# A nanobody interface on human BTBD19

The nanobody covered a surface of human BTB/POZ domain-containing protein 19 (BTBD19) formed by helices and their connecting loops. Much of this surface was charged or polar, with a few nonpolar side chains among the rest. All structures and binding effects described here were predicted by computation, and none was measured.

Target sequence: MEPLGLVVHGKAEPFSAALRSLVNNPRYSDVCFVVGQERQEVFAHRCLLACRCNFFQRLLGTEPGPGVPSPVVLSTVPTEAFLAVLEFLYTNSVKLYRHSVLEVLTAAVEYGLEELRELCLQFVVKVLDVDLVCEALQVAVTFGLGQLQERCVAFIEAHSQEALRTRGFLELSAAALLPLLRSDKLCVDEAELVRAARSWARVGAAVLERPVAEVAAPVVKELRLALLAPAELSALEEQNRQEPLIPVEQIVEAWKCHALRRGDEARGAPCRRRRGTLPREHHRFLDLSFK

Starting nanobody sequence: EVQLVESGGGLVQAGGSLRLFCAASGFTVSDEYMAWLRQAPGKRREWVALIYASQSTDYADSVKDRFTISRDNAKNTVSLQMNSLKPEDTAIYFCAKRGYYNAWGKYDHWGQGTQVTVSS

This is the structural model for those sequences.
């Protein structure tokens, strides 16, 4: 007769609750982090961090130093996001909130926590709205999260006027803005899109202490100036004289489109209407460029 | 210059209500994401409530359904209505503004805080 072994399980919730009680608890702690810009002290337990996370395994090493250990400074992660990471490492679970999930996602990517990253991505998609979408797009572009990027772009295409007026839009990097400006599906007229691009560049110029034209340079070629009426191009030239945004050569190419009553071969995308393009009289000759 | 000044704190008995105010100057509150945070004695500063530019709101679980964040765009103020107060709500309450291009630090300006004490 062979002896029979049986795996038995205790209740998961009391086990998780016991470990959760150790999160940021100096009891039995052997490492202290100084976290975020507020330099919040966070107490932790090396064994739990190292066994659950290769990033912390390498950061902390296998042995604490002699004497009173120096705090480990993590200045780039918000305290709330760091505590969420710790809770996940200690208990294999964490509650996610709309206001902080992008910071938790960022930390999960940077600390190599693939499961937490995927859980955060699922949550972001579930709670995506006009207030979150541009910041989520920025995170997706920054970390190469292609599925999230596609979901954010699709959301913005469906809610273009609201999304382009958000603070999150003004905070986009040029790399994150480019997929939007390349989209034929934006429900916004080109005159409004030019104004949105100027507002975007003004915020970047003020924050980065750079000229507006320098901030805008990576993205302005995606503006489809041939779609603007002559009066609108003239108004744009006046605005550009007062606050340069768009190279004169690009405006000249739009005037050539009007003068020649057709696009040239290099202007395929710049002459294409978007879903939100309002009609103008000269658009009738641009229709010959659609294939 | 950006300034945030909290007011309305005080002593209240458990079960009571209190309304906090945050007067903002140097920016328009309706263009920003504004928050209330609190710090109890011996504890870390924790997030309480957030109001987005769209007026959408989020709350910490510990205060959900008891606290309400709102803003008055005409007065350029943010307020926090606190109902059914518990001794655990005793803390210094801070009003905060979220900054641009601040990937990890969510808040770039803070008020001085206002003390809320809930007696049992």

Residues are numbered sequentially along each chain, without an antibody numbering scheme. In the starting model, binder E32 in CDR1 formed a salt bridge with target R167, while CDR2 lay against target R98 and D131. Framework residues met target K95, Y97 and H99, and CDR3 stretched from target P78 to V207. Each mutant was compared with the parent sequence, meaning the best design up to that point.

## CDR2 and CDR3 across the charged surface

The double replacement A53T/Y101A, in CDR2 and CDR3 respectively, was predicted to be neutral, and the parent sequence was retained. Threonine grazed target D131 just as alanine had. Binder Y101 had rested against target E171, whereas A101 lay against target V207. The aromatic ring therefore seemed dispensable, although the two replacements could have offset each other.

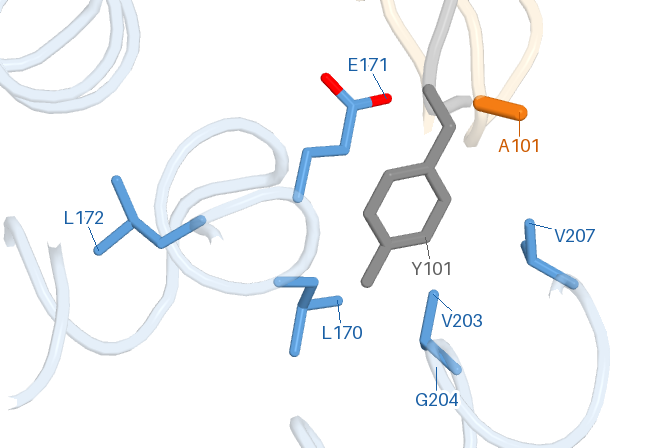
Binder Y101A near target E171, V203 and V207, with the old side chain in gray, the new one in orange and target residues in blue. In every panel, a dashed line is a polar contact in that particular model; the text counts only contacts that most of the models share.

A53H/K106T, in the same two loops, was predicted to be beneficial and became the parent sequence. Binder H53 made only glancing contact with target D131 and R165. At position 106, a salt bridge to target E103 and a hydrogen bond to the backbone of target H99 gave way to packing against target Q37. Binder W104 now engaged both of the lysine's former partners, which may have compensated. Neither replacement could be credited alone.

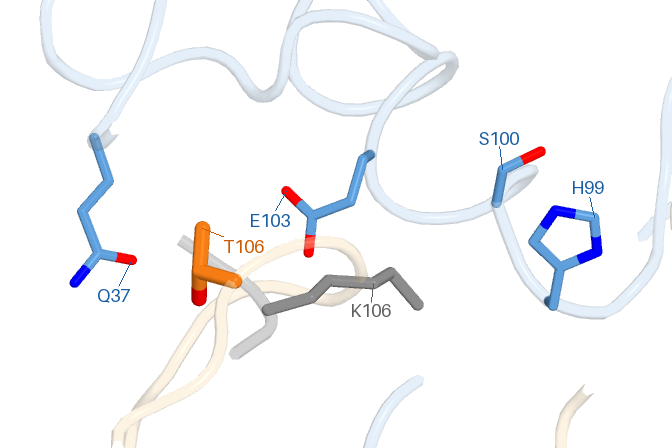
Binder K106T with target Q37, H99, S100 and E103.

In CDR2, Q55A was predicted to be tolerated but offered no advantage and was not kept. Neither glutamine nor alanine held a stable contact with the target, consistent with a side chain that contributed little.

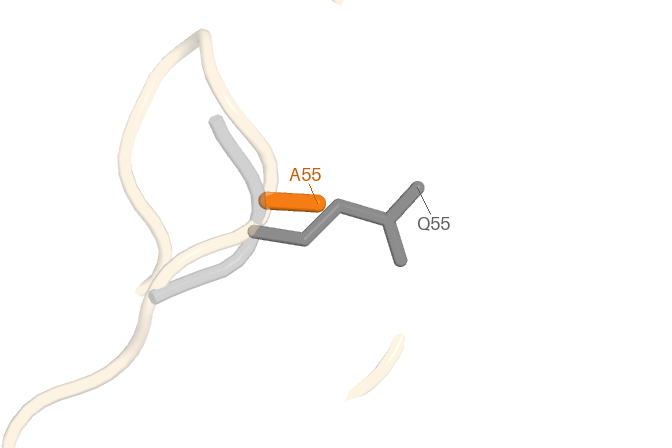
Binder Q55A, with no target residue near enough to be drawn.

The CDR3 replacement Y107H was predicted to be severely damaging and was rejected. The tyrosine had made no lasting target contact, whereas histidine packed against target Q37 and hydrogen-bonded to it. However, the nanobody shifted, losing backbone hydrogen bonds from binder T57 to target R98 and from binder R98 to target R167. The tyrosine may have supported the conformation of CDR3 from within the binder.

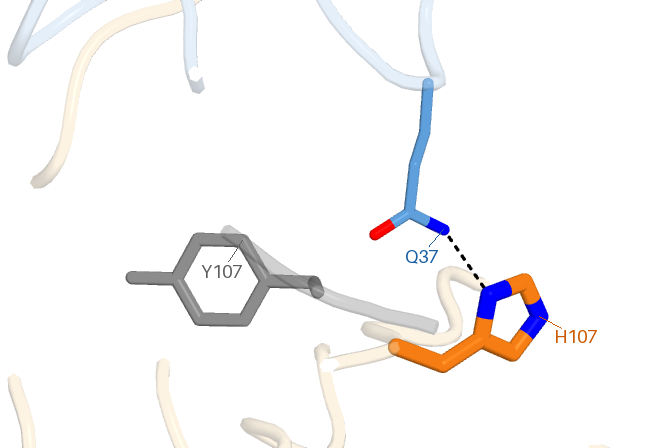
Binder Y107H beside target Q37.

Q55G was predicted to be slightly advantageous and was carried forward. Glycine, like glutamine, stayed out of regular contact with the target, and new packing between framework R44 and target L83 offered no clear explanation. Because alanine had been neutral, the small gain may have reflected backbone angles that only glycine readily adopts.

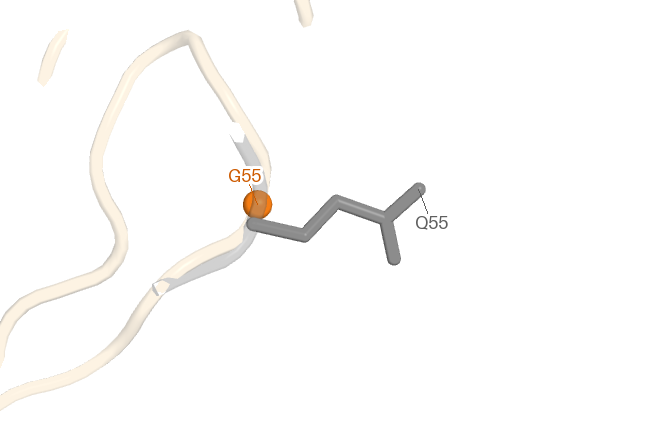
Binder Q55G, with no target residue within drawing range.

Combining D58A in CDR2 with A103H in CDR3 gave D58A/A103H, which was predicted to be strongly deleterious and was discarded. In the parent sequence, binder D58 formed a salt bridge with target R98, and binder A103 fitted against target P78 and E103. The mutant could not be placed reliably, so its contacts were unknown. Loss of the charge pair and crowding by the larger histidine were both plausible causes.

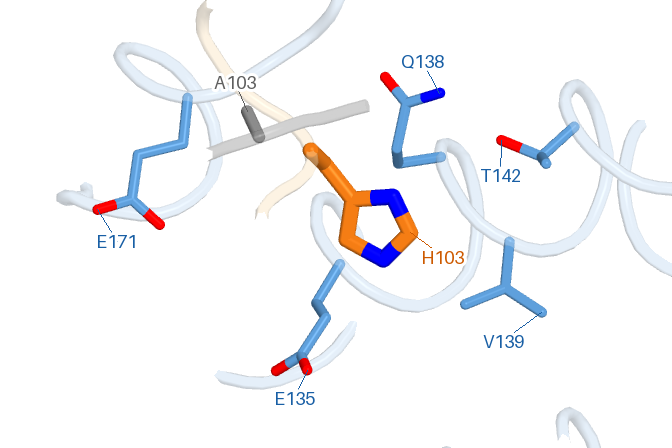
Binder A103H with target E135, Q138, V139, T142 and E171.

## CDR3 and the target loop around Q37

The T106N mutant was predicted to be neutral, leaving the parent sequence unchanged. Threonine only brushed target Q37 in the parent model, and asparagine packed against it more fully. Framework R45 gained a salt bridge with target E38, but binder Y33 and R98 lost contacts with target R167, so gains and losses may have balanced.

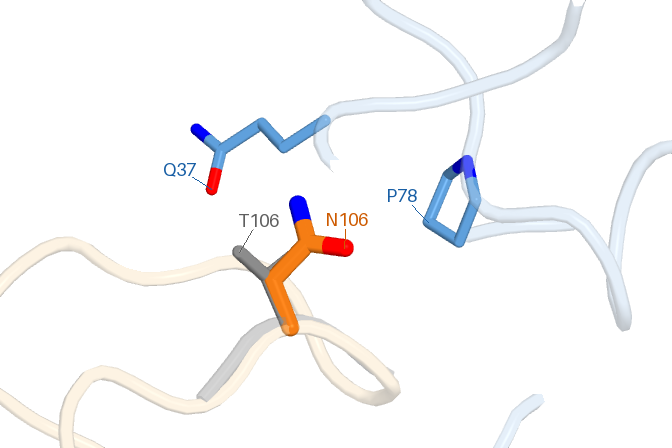
Binder T106N next to target Q37 and P78.

A smaller side chain at this position, T106S, was predicted to be tolerated without benefit and was not adopted. Serine hydrogen-bonded to target Q37, while binder Y33 moved from target R167 to E135. A surface hydrogen bond competes with water, which could explain why this one added so little.

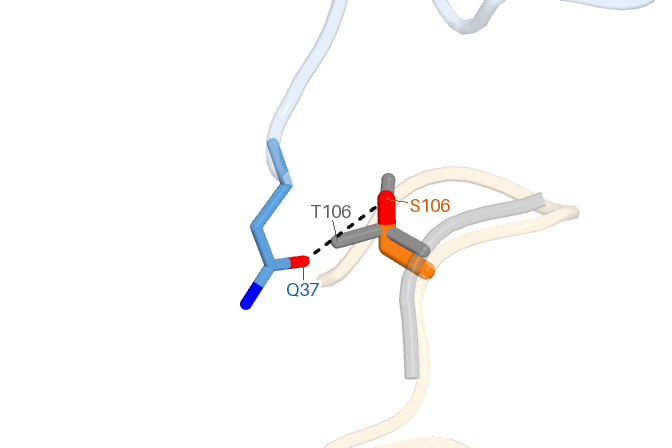
Binder T106S next to target Q37.

For W104N the predicted effect was neutral, and tryptophan was retained. It had lain against target H99 and made a backbone hydrogen bond to target E103, whereas asparagine scarcely reached target Q37. A new hydrogen bond from the backbone of binder A103 to target Q37 suggested that the loop could adjust to losing the large ring.

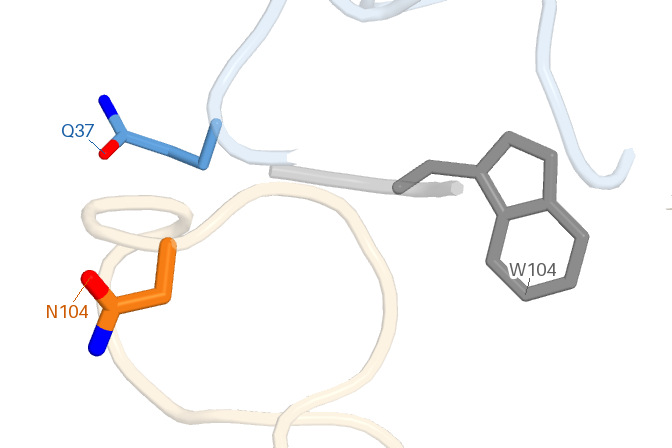
Binder W104N shown with target Q37.

N102A was predicted to be tolerated, with no gain to carry forward. Alanine gave up a marginal contact with target Q37. Nearby, binder W104 moved from target H99 to V139, and binder G105 took over its backbone hydrogen bond to target E103, again suggesting a pliable stretch of CDR3.

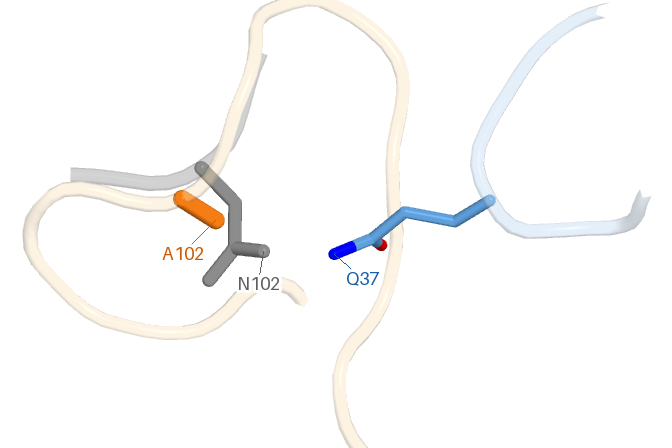
Binder N102A shown with target Q37.

T106H was predicted to be advantageous and entered the parent sequence. Where threonine had grazed target Q37, histidine hydrogen-bonded to its backbone and packed against both target Q37 and P78. The backbone of binder Y107 also gained a hydrogen bond to target Q37. Since asparagine and serine had each engaged that glutamine without benefit, the advantage probably came from a ring that could bond to the target backbone while also reaching the proline.

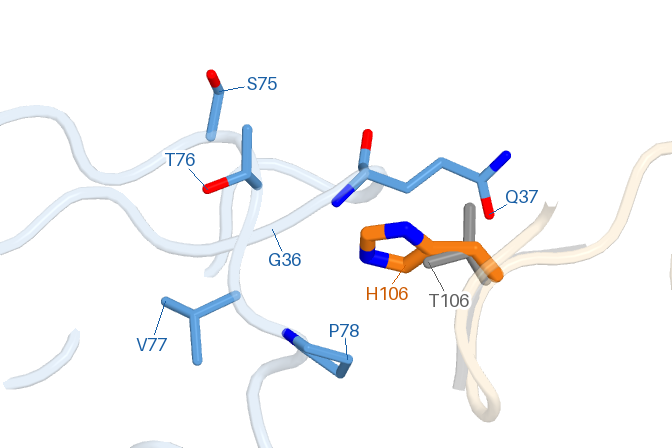
Binder T106H with target G36, Q37 and S75 to P78.

## The CDR2 face and the base of CDR3

The CDR2 pair Y52N/H53Q was predicted to be highly damaging and was not kept. Binder Y52 had lain against target R98 and D131, and binder H53 against target T166. No dependable binding arrangement emerged for the mutant. Aromatic rings pack well against arginine, so losing the tyrosine was a plausible cause, but its effect could not be separated from that of H53Q.

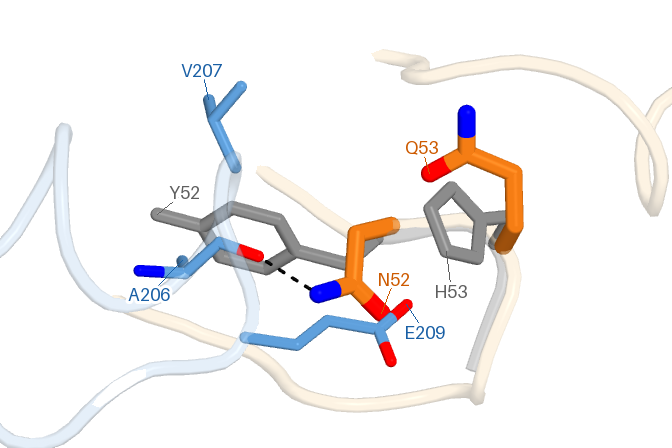
Binder Y52N/H53Q with target A206, V207 and E209.

Y107I was predicted to be strongly deleterious, so tyrosine remained. The backbone hydrogen bond to target Q37 dwindled to a slight touch, and the nanobody changed position, separating binder E32 and Y33 from target R167. Both polar histidine and hydrophobic isoleucine had thus displaced the binder, suggesting a structural role for the larger tyrosine ring.

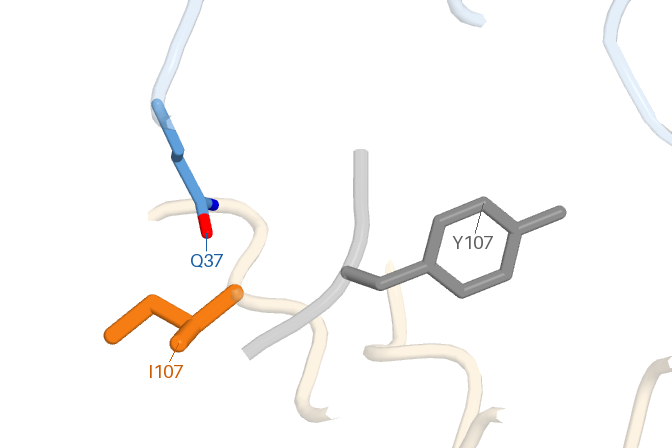
Binder Y107I beside target Q37.

At the start of CDR2, L50H was predicted to be deleterious and was set aside. Histidine packed against target H99, which leucine had only skimmed. However, binder S56 lost its hydrogen bond to target D131, and binder A103 and W104 lost contacts with target P78 and E103, respectively. Accommodating a rigid, polar ring may have disturbed both loops.

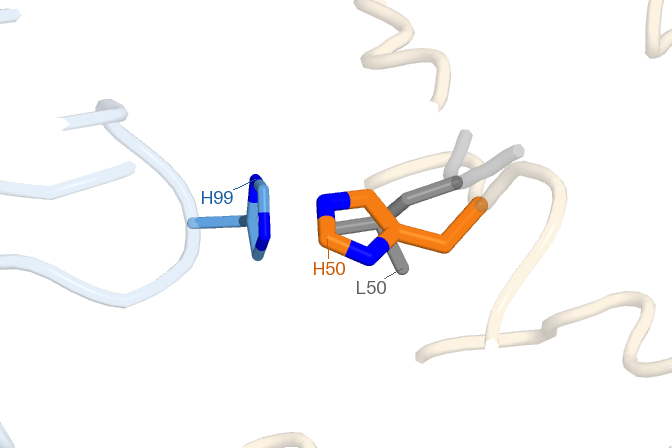
Binder L50H beside target H99.

## The interface as a whole

The best design carried A53H/Q55G/K106H relative to the starting nanobody, a combination predicted to be strongly beneficial.

Final nanobody sequence: EVQLVESGGGLVQAGGSLRLFCAASGFTVSDEYMAWLRQAPGKRREWVALIYHSGSTDYADSVKDRFTISRDNAKNTVSLQMNSLKPEDTAIYFCAKRGYYNAWGHYDHWGQGTQVTVSS

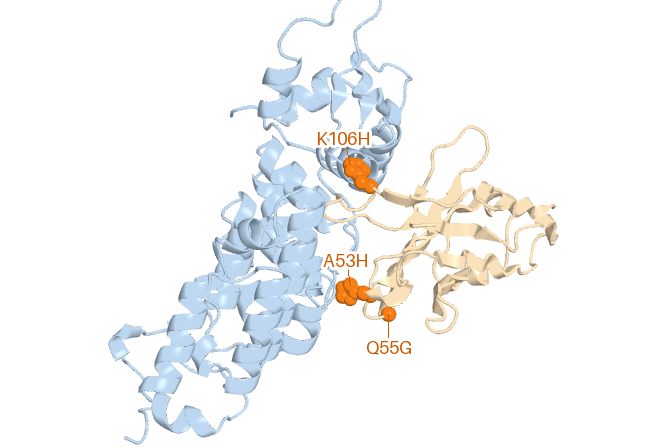
The whole final complex, with the target in pale blue, the binder in pale orange and side chains that differ from the start as orange spheres.

The predictions favored a binder that matched the target's scattered charges. Acidic binder residues E32, D58 and D61 paired with target R167, R98 and K95, respectively, and binder R98 paired with target E135. Aromatic side chains supplied packing: binder W47 against target H99, Y52 against target R98 and D131, and Y100 against target R167, L170, E171 and V203. These roles were inferred from the models, since none of these binder residues was replaced alone.

Among the varied binder positions, the predictions favored histidine at 106 to span target Q37 and P78, tyrosine at 107, leucine over histidine at 50 and, slightly, glycine at 55. Histidine at 53 was favored only as part of a pair, while positions 101, 102 and 104 accepted smaller side chains. The predictions argued against D58A/A103H and Y52N/H53Q, and against gaining a local contact at the cost of shifting the binder across the rest of the site.